# Editing an antibody Fv against a DUF465 domain

A small, largely helical protein rich in charged residues poses a chemical problem for an antibody. Its polar groups are already well served by water, so a binder must offer them good replacement partners while covering whatever nonpolar surface it can reach. The target here was the DUF465 domain-containing protein from a Magnetococcales bacterium.

Target sequence: MGINHAVNEELLENNYQYKKLHEEHSAAERALKEESLRPAVDTSKIAQLKRRKLQLADKMKSIDAAF

Starting Fv: VH: EVQLVESGGGLVKPGGSLRLSCAASGFTFSDSRMHWVRQAPGKGLEWVSSINKGGDITYYADSVKGRFTISRDNSGNSLFLQMNSLRVEDTAVYYCAREYRISRGSGESDVEINWGQGTLVTVSS VL: QSVLTQTPSASGTPGQRVTISCSGSRSNPGRKVFYWFQQFPGAAPQLLIYRTKPASSGVPARFSGSKSDTSASLAISGLRSEDEAHYYCAATDFNRFRFVFGGGTKVTVL

The predicted pose of the binder on its target:
Amino acid sequence: MGINHAVNEELLENNYQYKKLHEEHSAAERALKEESLRPAVDTSKIAQLKRRKLQLADKMKSIDAAF
Amino acid sequence: EVQLVESGGGLVKPGGSLRLSCAASGFTFSDSRMHWVRQAPGKGLEWVSSINKGGDITYYADSVKGRFTISRDNSGNSLFLQMNSLRVEDTAVYYCAREYRISRGSGESDVEINWGQGTLVTVSS
Amino acid sequence: QSVLTQTPSASGTPGQRVTISCSGSRSNPGRKVFYWFQQFPGAAPQLLIYRTKPASSGVPARFSGSKSDTSASLAISGLRSEDEAHYYCAATDFNRFRFVFGGGTKVTVL
Repeated sequence: MGINHAVNEELLENNYQYKKLHEEHSAAERALKEESLRPAVDTSKIAQLKRRKLQLADKMKSIDAAF
Repeated sequence: EVQLVESGGGLVKPGGSLRLSCAASGFTFSDSRMHWVRQAPGKGLEWVSSINKGGDITYYADSVKGRFTISRDNSGNSLFLQMNSLRVEDTAVYYCAREYRISRGSGESDVEINWGQGTLVTVSS
Repeated sequence: QSVLTQTPSASGTPGQRVTISCSGSRSNPGRKVFYWFQQFPGAAPQLLIYRTKPASSGVPARFSGSKSDTSASLAISGLRSEDEAHYYCAATDFNRFRFVFGGGTKVTVL
């Protein structure tokens, strides 16, 4: 599943909630990459991080729809 | 070529109702936010209402809230404004306006704004 | 509701620089994105400036915008007779998703 959604640059600059969600999504993405590179990958943590990224992306999409 | 054509204006008495339509062509209607903007004779522009791309989220100026309803039919490429409880101060040319935002990919966005030619609403006893 | 206050009129002779101001309300000055529209008599408005830049390549380079914390300005350098029109600033509040116009400025070319 592709979860790299197009970022709404106007909202990122001007909407506080959208900016916060984007920061959390980026943090989850970094955590996912970090875990994926470990010698002993925790597959449960990988699954949790993927679910969190989807939830954050869905919330961002809801705000974008208001726009 | 982007085209917006308003219709439904006319003469109505205070307390009456009118429904305005805006027919859109030359672009993917469902990719644009839509607006109604009015201009009283000899006066400035006044934002009236906006609607998101999906048609489920609407916004109104305080002066029209509770009396006007914006809607859209994305399959029929049309924008509407239902105007109830009309007042003399609602007399204006009503413009349909399109807002389309374009990402440039360098952290900047561009915008296209297109306007119809307007339809006149006159509220008079 | 937000209010944008514009200078009501401005004038100049051909070749001069004319500047039009637009001031926003105190309630939310740093969260607005500004527009400038040009309107000729009997015609619909047209987008001239988005933020501080011409909206398209069709807008003459002599039109430019600037912004401060609570205000925006439109400048016309090298004023021409065809620039005689009404100019409206507008702003979008991206937290409330509202749009608001200024009162307009009539530019006269002497």

Every structure and outcome below came from computation, with no binding tested at the bench. Residues are numbered sequentially along each chain, not by an antibody scheme. Binder residues are marked heavy-chain or light-chain. The starting Fv, which could not be placed reliably on the target, served as the first working design.

## 1. Heavy-chain N52Y, light-chain F94H

This mutant enlarged a CDR-H2 amide to an aromatic ring and made a CDR-L3 ring more polar. Neither original residue had a known partner. Predicted binding was weaker, and the placement remained too uncertain to show why.

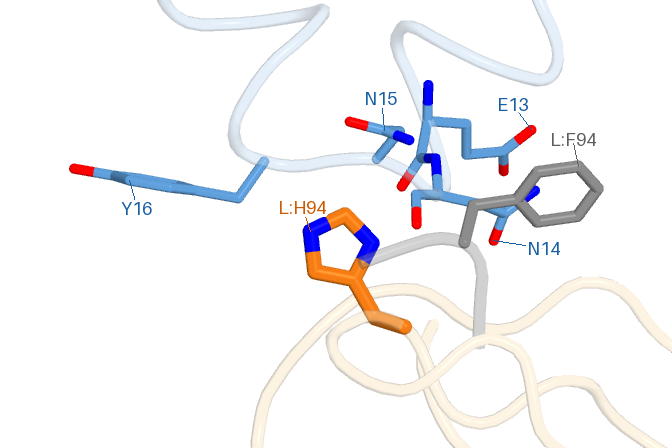
Light-chain F94H near target E13, N14, N15 and Y16, with the old binder laid onto the new pose; close-ups show old side chains in gray, new ones in orange and target residues in blue. Here and below, any dashes link polar atoms that lie close in one sampled model; the text goes by what most predictions agree on, which may be fewer bonds.

## 2. Light-chain Y50F/F94G

The edits removed a framework hydroxyl and the whole CDR-L3 side chain at position 94, neither with established contacts. The calculation disfavored the pair. No dependable complex emerged, so the cost could not be assigned to either edit.

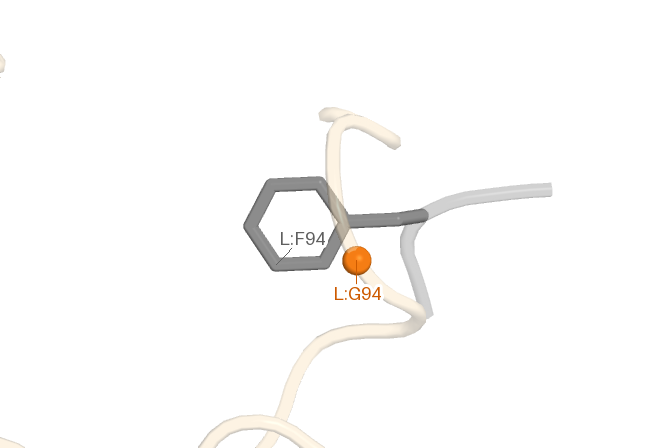
Light-chain F94G, with the old binder laid onto the new pose and no target residue near enough to draw.

## 3. Light-chain F94K

Light-chain F94, still without a defined partner, became a flexible, positively charged lysine. Computed binding went down. The pose stayed unresolved, but this lone edit showed that the calculation preferred phenylalanine to lysine here.

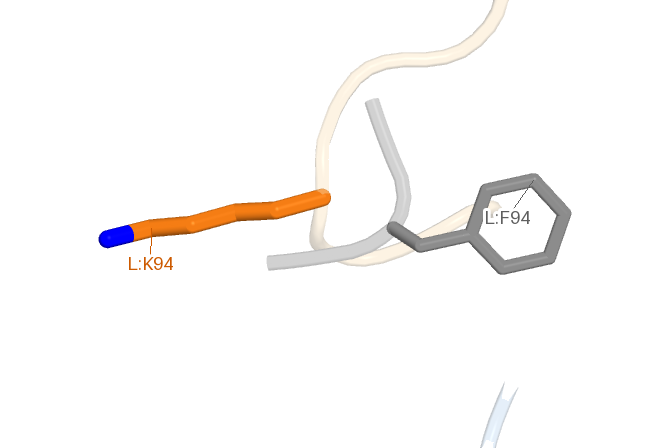
Light-chain F94K, with the old binder laid onto the new pose and the target too distant to draw.

## 4. Heavy-chain G107L, light-chain N95L

Leucines replaced a CDR-H3 glycine and a CDR-L3 asparagine whose contacts were unknown. The mutant was inferior by the score. It gave no trustworthy interface, leaving lost loop flexibility and a lost amide as untested explanations.

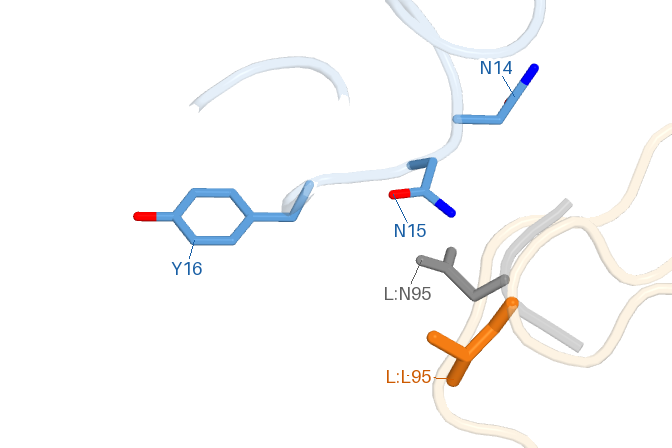
Light-chain N95L beside target N14, N15 and Y16.

## 5. Heavy-chain S103N, light-chain R51D

A CDR-H3 serine became an amide, and a CDR-L2 charge was reversed, both at positions with no assignable contacts. Together the edits were predicted to be harmful. Added negative charge might suit the target's glutamates poorly, but there was no reliable structure to check. The starting Fv remained the working design.

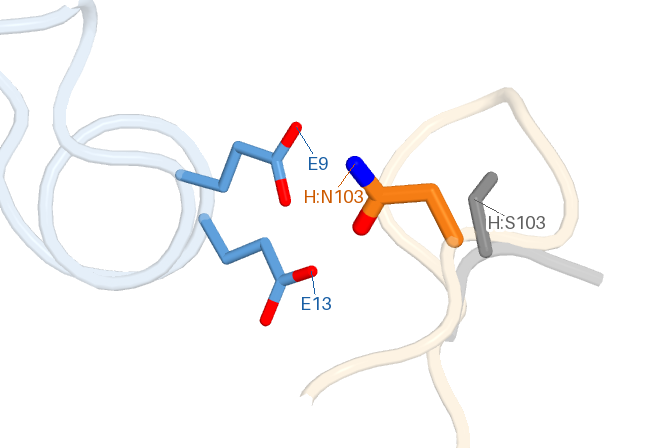
Heavy-chain S103N near target E9 and E13, with the old binder laid onto the new pose.

## 6. Heavy-chain S109T, light-chain R98T

Threonines replaced a CDR-H3 serine and a CDR-L3 arginine, neither previously located against the target. Predicted binding was stronger, and this mutant became the working design.

An interface could now be read. Heavy-chain T109 rested against target E10, while light-chain T98 made no persistent contact. The added methyl at heavy-chain 109 may have helped cover the glutamate's carbon stem, although removing the arginine could have mattered as much.

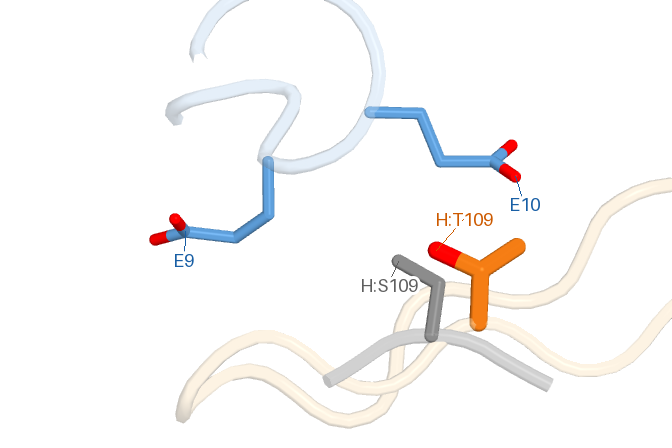
Heavy-chain S109T beside target E9 and E10.

## 7. Heavy-chain R101E, light-chain F94E/F97S

Heavy-chain R101, in CDR-H3, had formed a salt bridge with target E10 and leaned on F67. In CDR-L3, light-chain F94 had touched target E10, N14 and F67, with its backbone hydrogen-bonded to N15. Light-chain F97 had lain against target L11, A66 and F67.

Computed binding fell sharply, and the pose became uncertain. Placing acids near target E10 while removing both rings probably combined repulsion with lost packing.

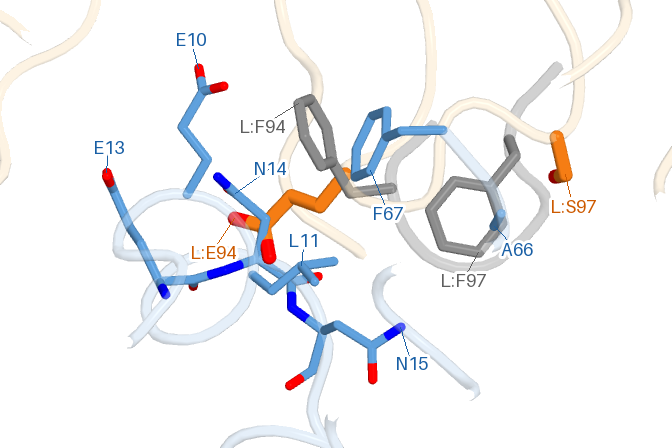
Light-chain F94E/F97S laid onto the earlier design's pose, with target E10, L11, E13, N14, N15, A66 and F67.

## 8. Heavy-chain R101K

This edit kept the positive charge of the residue that paired with target E10 and touched F67. The calculation disfavored it, and no longer settled on a complex. Charge alone was apparently insufficient: arginine's flat guanidinium can engage a carboxylate and lie against a ring in ways that lysine's amine matches poorly.

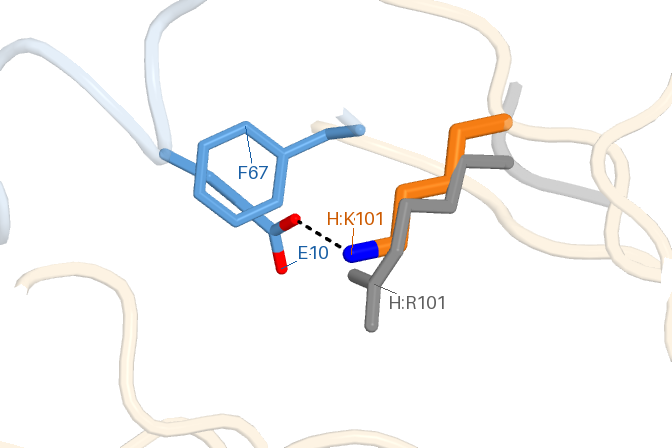
Heavy-chain R101K with target E10 and F67.

## 9. Light-chain F97S

Serine replaced the ring that had covered target L11, A66 and F67, this time with no accompanying edit. Predicted binding was weaker, with no dependable placement. A small hydroxyl side chain probably could not fill the space against this nonpolar patch.

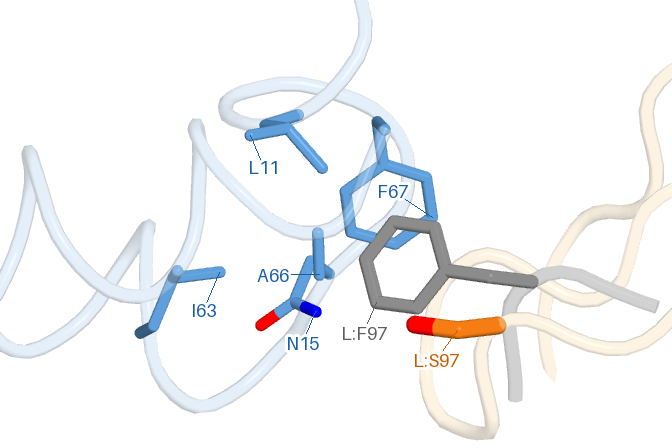
Light-chain F97S among target L11, N15, I63, A66 and F67.

## 10. Heavy-chain N52L, light-chain G30K

Heavy-chain N52 had hydrogen-bonded to the backbone of target A65 and touched F67. Light-chain G30, in CDR-L1, had only grazed target N14. The mutant was far inferior by the score, and its orientation was unclear. Leucine cannot supply the amide's hydrogen bond, and lysine may have crowded or reshaped CDR-L1, but their effects were not separated.

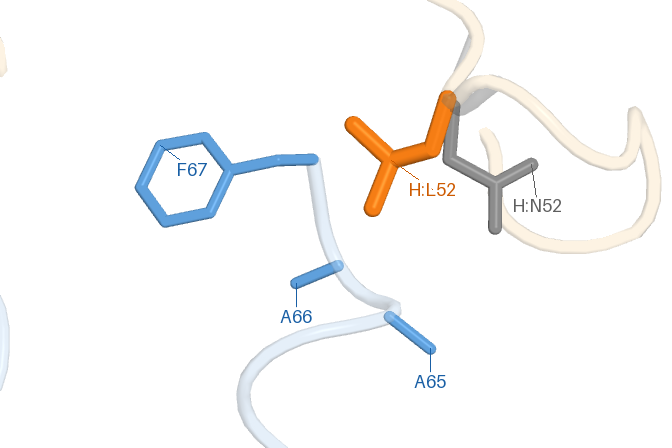
Heavy-chain N52L laid onto the earlier design's pose, beside target A65, A66 and F67.

## 11. Light-chain G30D/Y50P/F97I

Light-chain G30 had brushed target N14, light-chain Y50 had hydrogen-bonded to E10, and light-chain F97 had covered L11, A66 and F67. Computed binding went down, and no new contacts could be trusted. Plausible costs included the missing tyrosine hydroxyl, a proline straining the framework, and a branched side chain fitting less well than a ring.

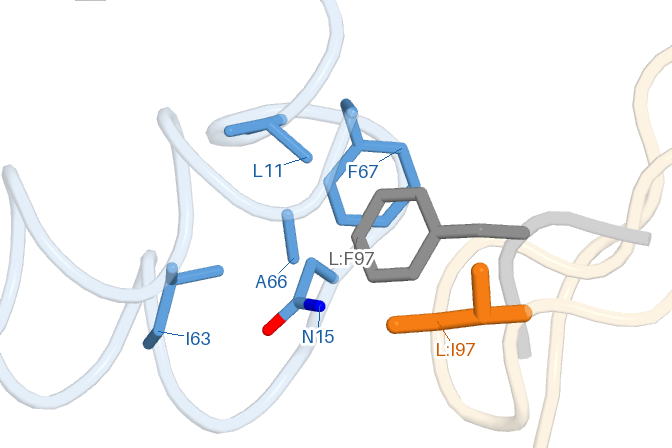
Light-chain F97I with target L11, N15, I63, A66 and F67.

## 12. Heavy-chain S103Q

Heavy-chain S103 had made no lasting contact with the target. Its replacement by glutamine was predicted to be helpful and entered the working design.

Heavy-chain Q103 hydrogen-bonded to the backbone of target V7 and E9 and lay against E9. Elsewhere, light-chain R31 gained contact with target N14. Glutamine's length probably let it reach backbone groups that serine could not. The shorter asparagine had been tried only alongside another edit, so it offered no clean comparison.

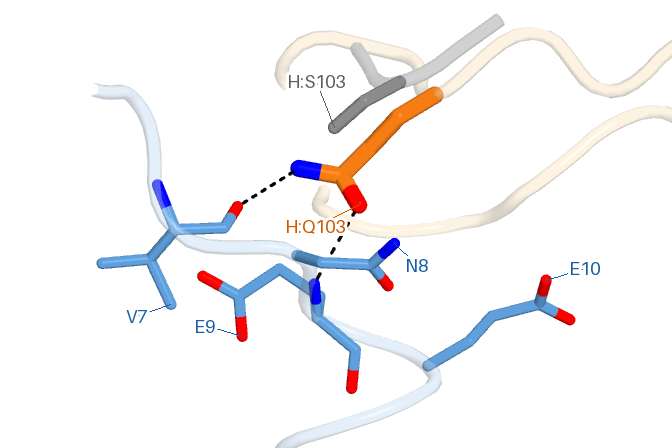
Heavy-chain S103Q beside target V7, N8, E9 and E10.

## 13. Heavy-chain R33K/N52Y/E99K

Heavy-chain R33, in CDR-H1, had rested on target F67, which heavy-chain E99 in CDR-H3 just reached. Heavy-chain N52 had bonded to the backbone of target A65 and touched A66 and F67.

The calculation strongly disfavored this mutant and could not place it with confidence. A bulkier ring and altered charges may have disrupted the surface holding the target's terminal residues, though no single edit could be blamed.

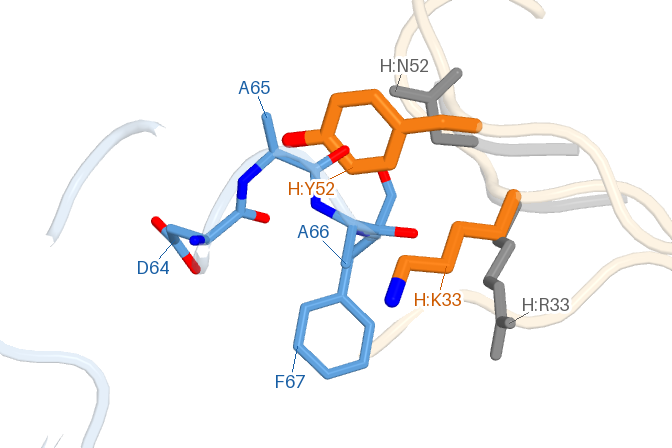
Heavy-chain R33K/N52Y laid onto the earlier design's pose, with target D64, A65, A66 and F67.

## 14. Heavy-chain I57V, light-chain R31S/K32L

Heavy-chain I57, in CDR-H2, had touched target A65. In CDR-L1, light-chain R31 had bonded to the backbone of target E13 and lain against N14, while light-chain K32 had no regular partner. Predicted binding was much stronger, and all three edits passed into the working design.

Heavy-chain V57 now met target A66, light-chain S31 only skimmed N14, and light-chain L32 still had no stable contact. Light-chain F94 gained target L11, and light-chain F97 gained I63. Meanwhile, heavy-chain N52 and K53 lost contact with target F67, including a backbone hydrogen bond from the latter. Trimming side chains may have let the target settle against the CDR-L3 rings, but the contacts did not fully explain so large a gain.

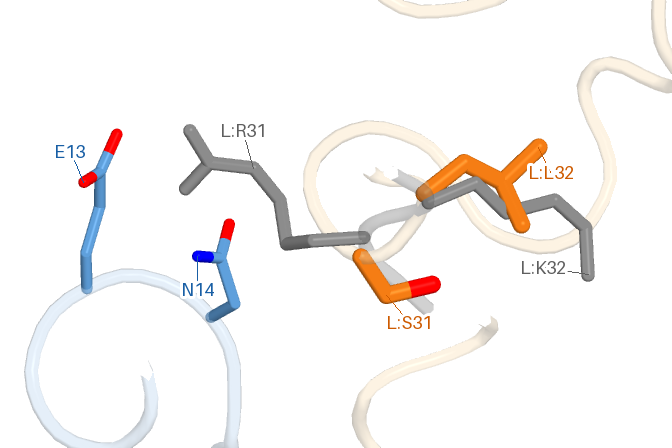
Light-chain R31S/K32L near target E13 and N14.

## 15. Heavy-chain Q103R, light-chain F97L

Heavy-chain Q103 had held the backbone of target V7 and E9, and light-chain F97 had spanned L11, I63, A66 and F67. Computed binding dropped steeply.

Heavy-chain R103 formed a salt bridge with target D64 instead, and light-chain L97 retained only A66 and F67. Light-chain T92 gained target F67, while light-chain N95 lost its bond to the N14 backbone. The new ion pair apparently did not repay the lost hydrogen bonds and narrower nonpolar contact.

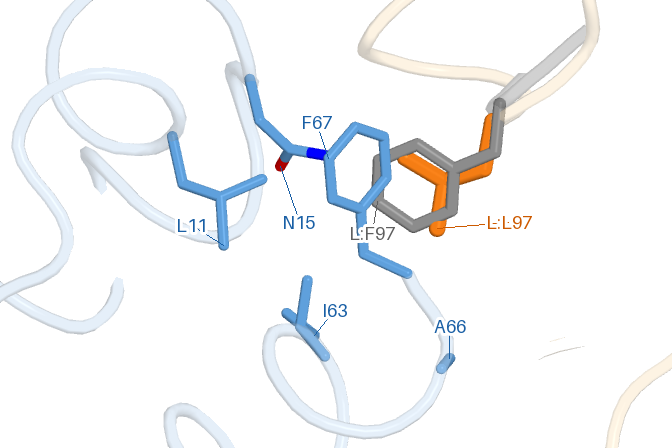
Light-chain F97L with target L11, N15, I63, A66 and F67.

## 16. Heavy-chain Q103S/T109S, light-chain F94Y

Both heavy-chain edits restored starting serines, where Q103 had engaged target V7 and E9 and T109 had touched E10. The light-chain edit added a hydroxyl to the ring lying against target E10, L11, N14 and F67.

The combination was predicted to be very harmful and left the pose in doubt. Losing the glutamine probably contributed, given mutant 12, while the costs of the missing methyl and added hydroxyl remained unresolved.

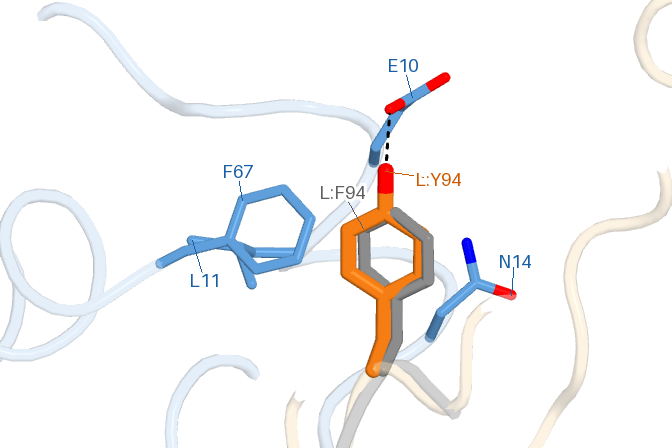
Light-chain F94Y with target E10, L11, N14 and F67.

## The resulting design

Mutant 14 was the best overall, carrying heavy-chain I57V/S103Q/S109T and light-chain R31S/K32L/R98T. Its predicted binding was much stronger than that of the starting Fv, although the interface was modelled with only moderate confidence.

Final Fv: VH: EVQLVESGGGLVKPGGSLRLSCAASGFTFSDSRMHWVRQAPGKGLEWVSSINKGGDVTYYADSVKGRFTISRDNSGNSLFLQMNSLRVEDTAVYYCAREYRIQRGSGETDVEINWGQGTLVTVSS VL: QSVLTQTPSASGTPGQRVTISCSGSRSNPGSLVFYWFQQFPGAAPQLLIYRTKPASSGVPARFSGSKSDTSASLAISGLRSEDEAHYYCAATDFNRFTFVFGGGTKVTVL

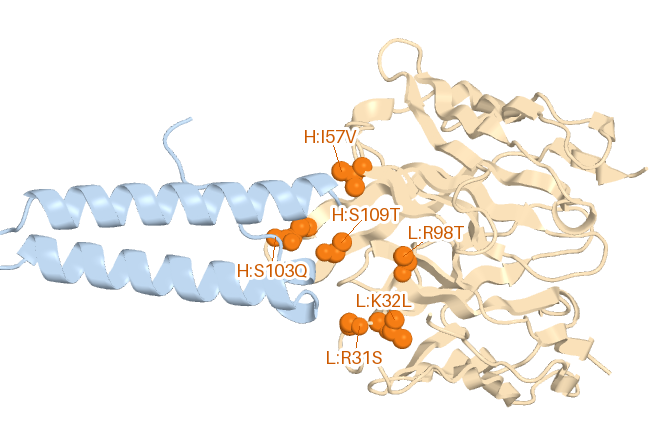
The whole final complex, with the target in pale blue, the binder in pale orange and side chains changed from the start as orange spheres.

## What this target wants

The predictions favored phenylalanines at light-chain 94 and 97, covering the nonpolar patch of target L11, I63, A66 and F67. They also favored surrounding target E10 with complementary groups: salt bridges from heavy-chain R101 and light-chain R51, which also paired with E13, a hydrogen bond from light-chain Y50, and packing from heavy-chain T109.

Hydrogen bonds to the target backbone secured the edges of the modelled interface. Heavy-chain Q103 reached V7 and E9, heavy-chain N52 reached A65, heavy-chain Y59 reached A66, and light-chain N95 reached N14 and Y16. Heavy-chain R33 and V57 added packing against target F67 and A66, respectively.

Single edits argued most clearly for glutamine over serine at heavy-chain 103, and against lysine at heavy-chain 101 or light-chain 94 and serine at light-chain 97. With less certainty, combined edits argued against introducing acids near target E10, replacing the backbone-binding amides, or exchanging the light-chain F97 ring for an aliphatic side chain.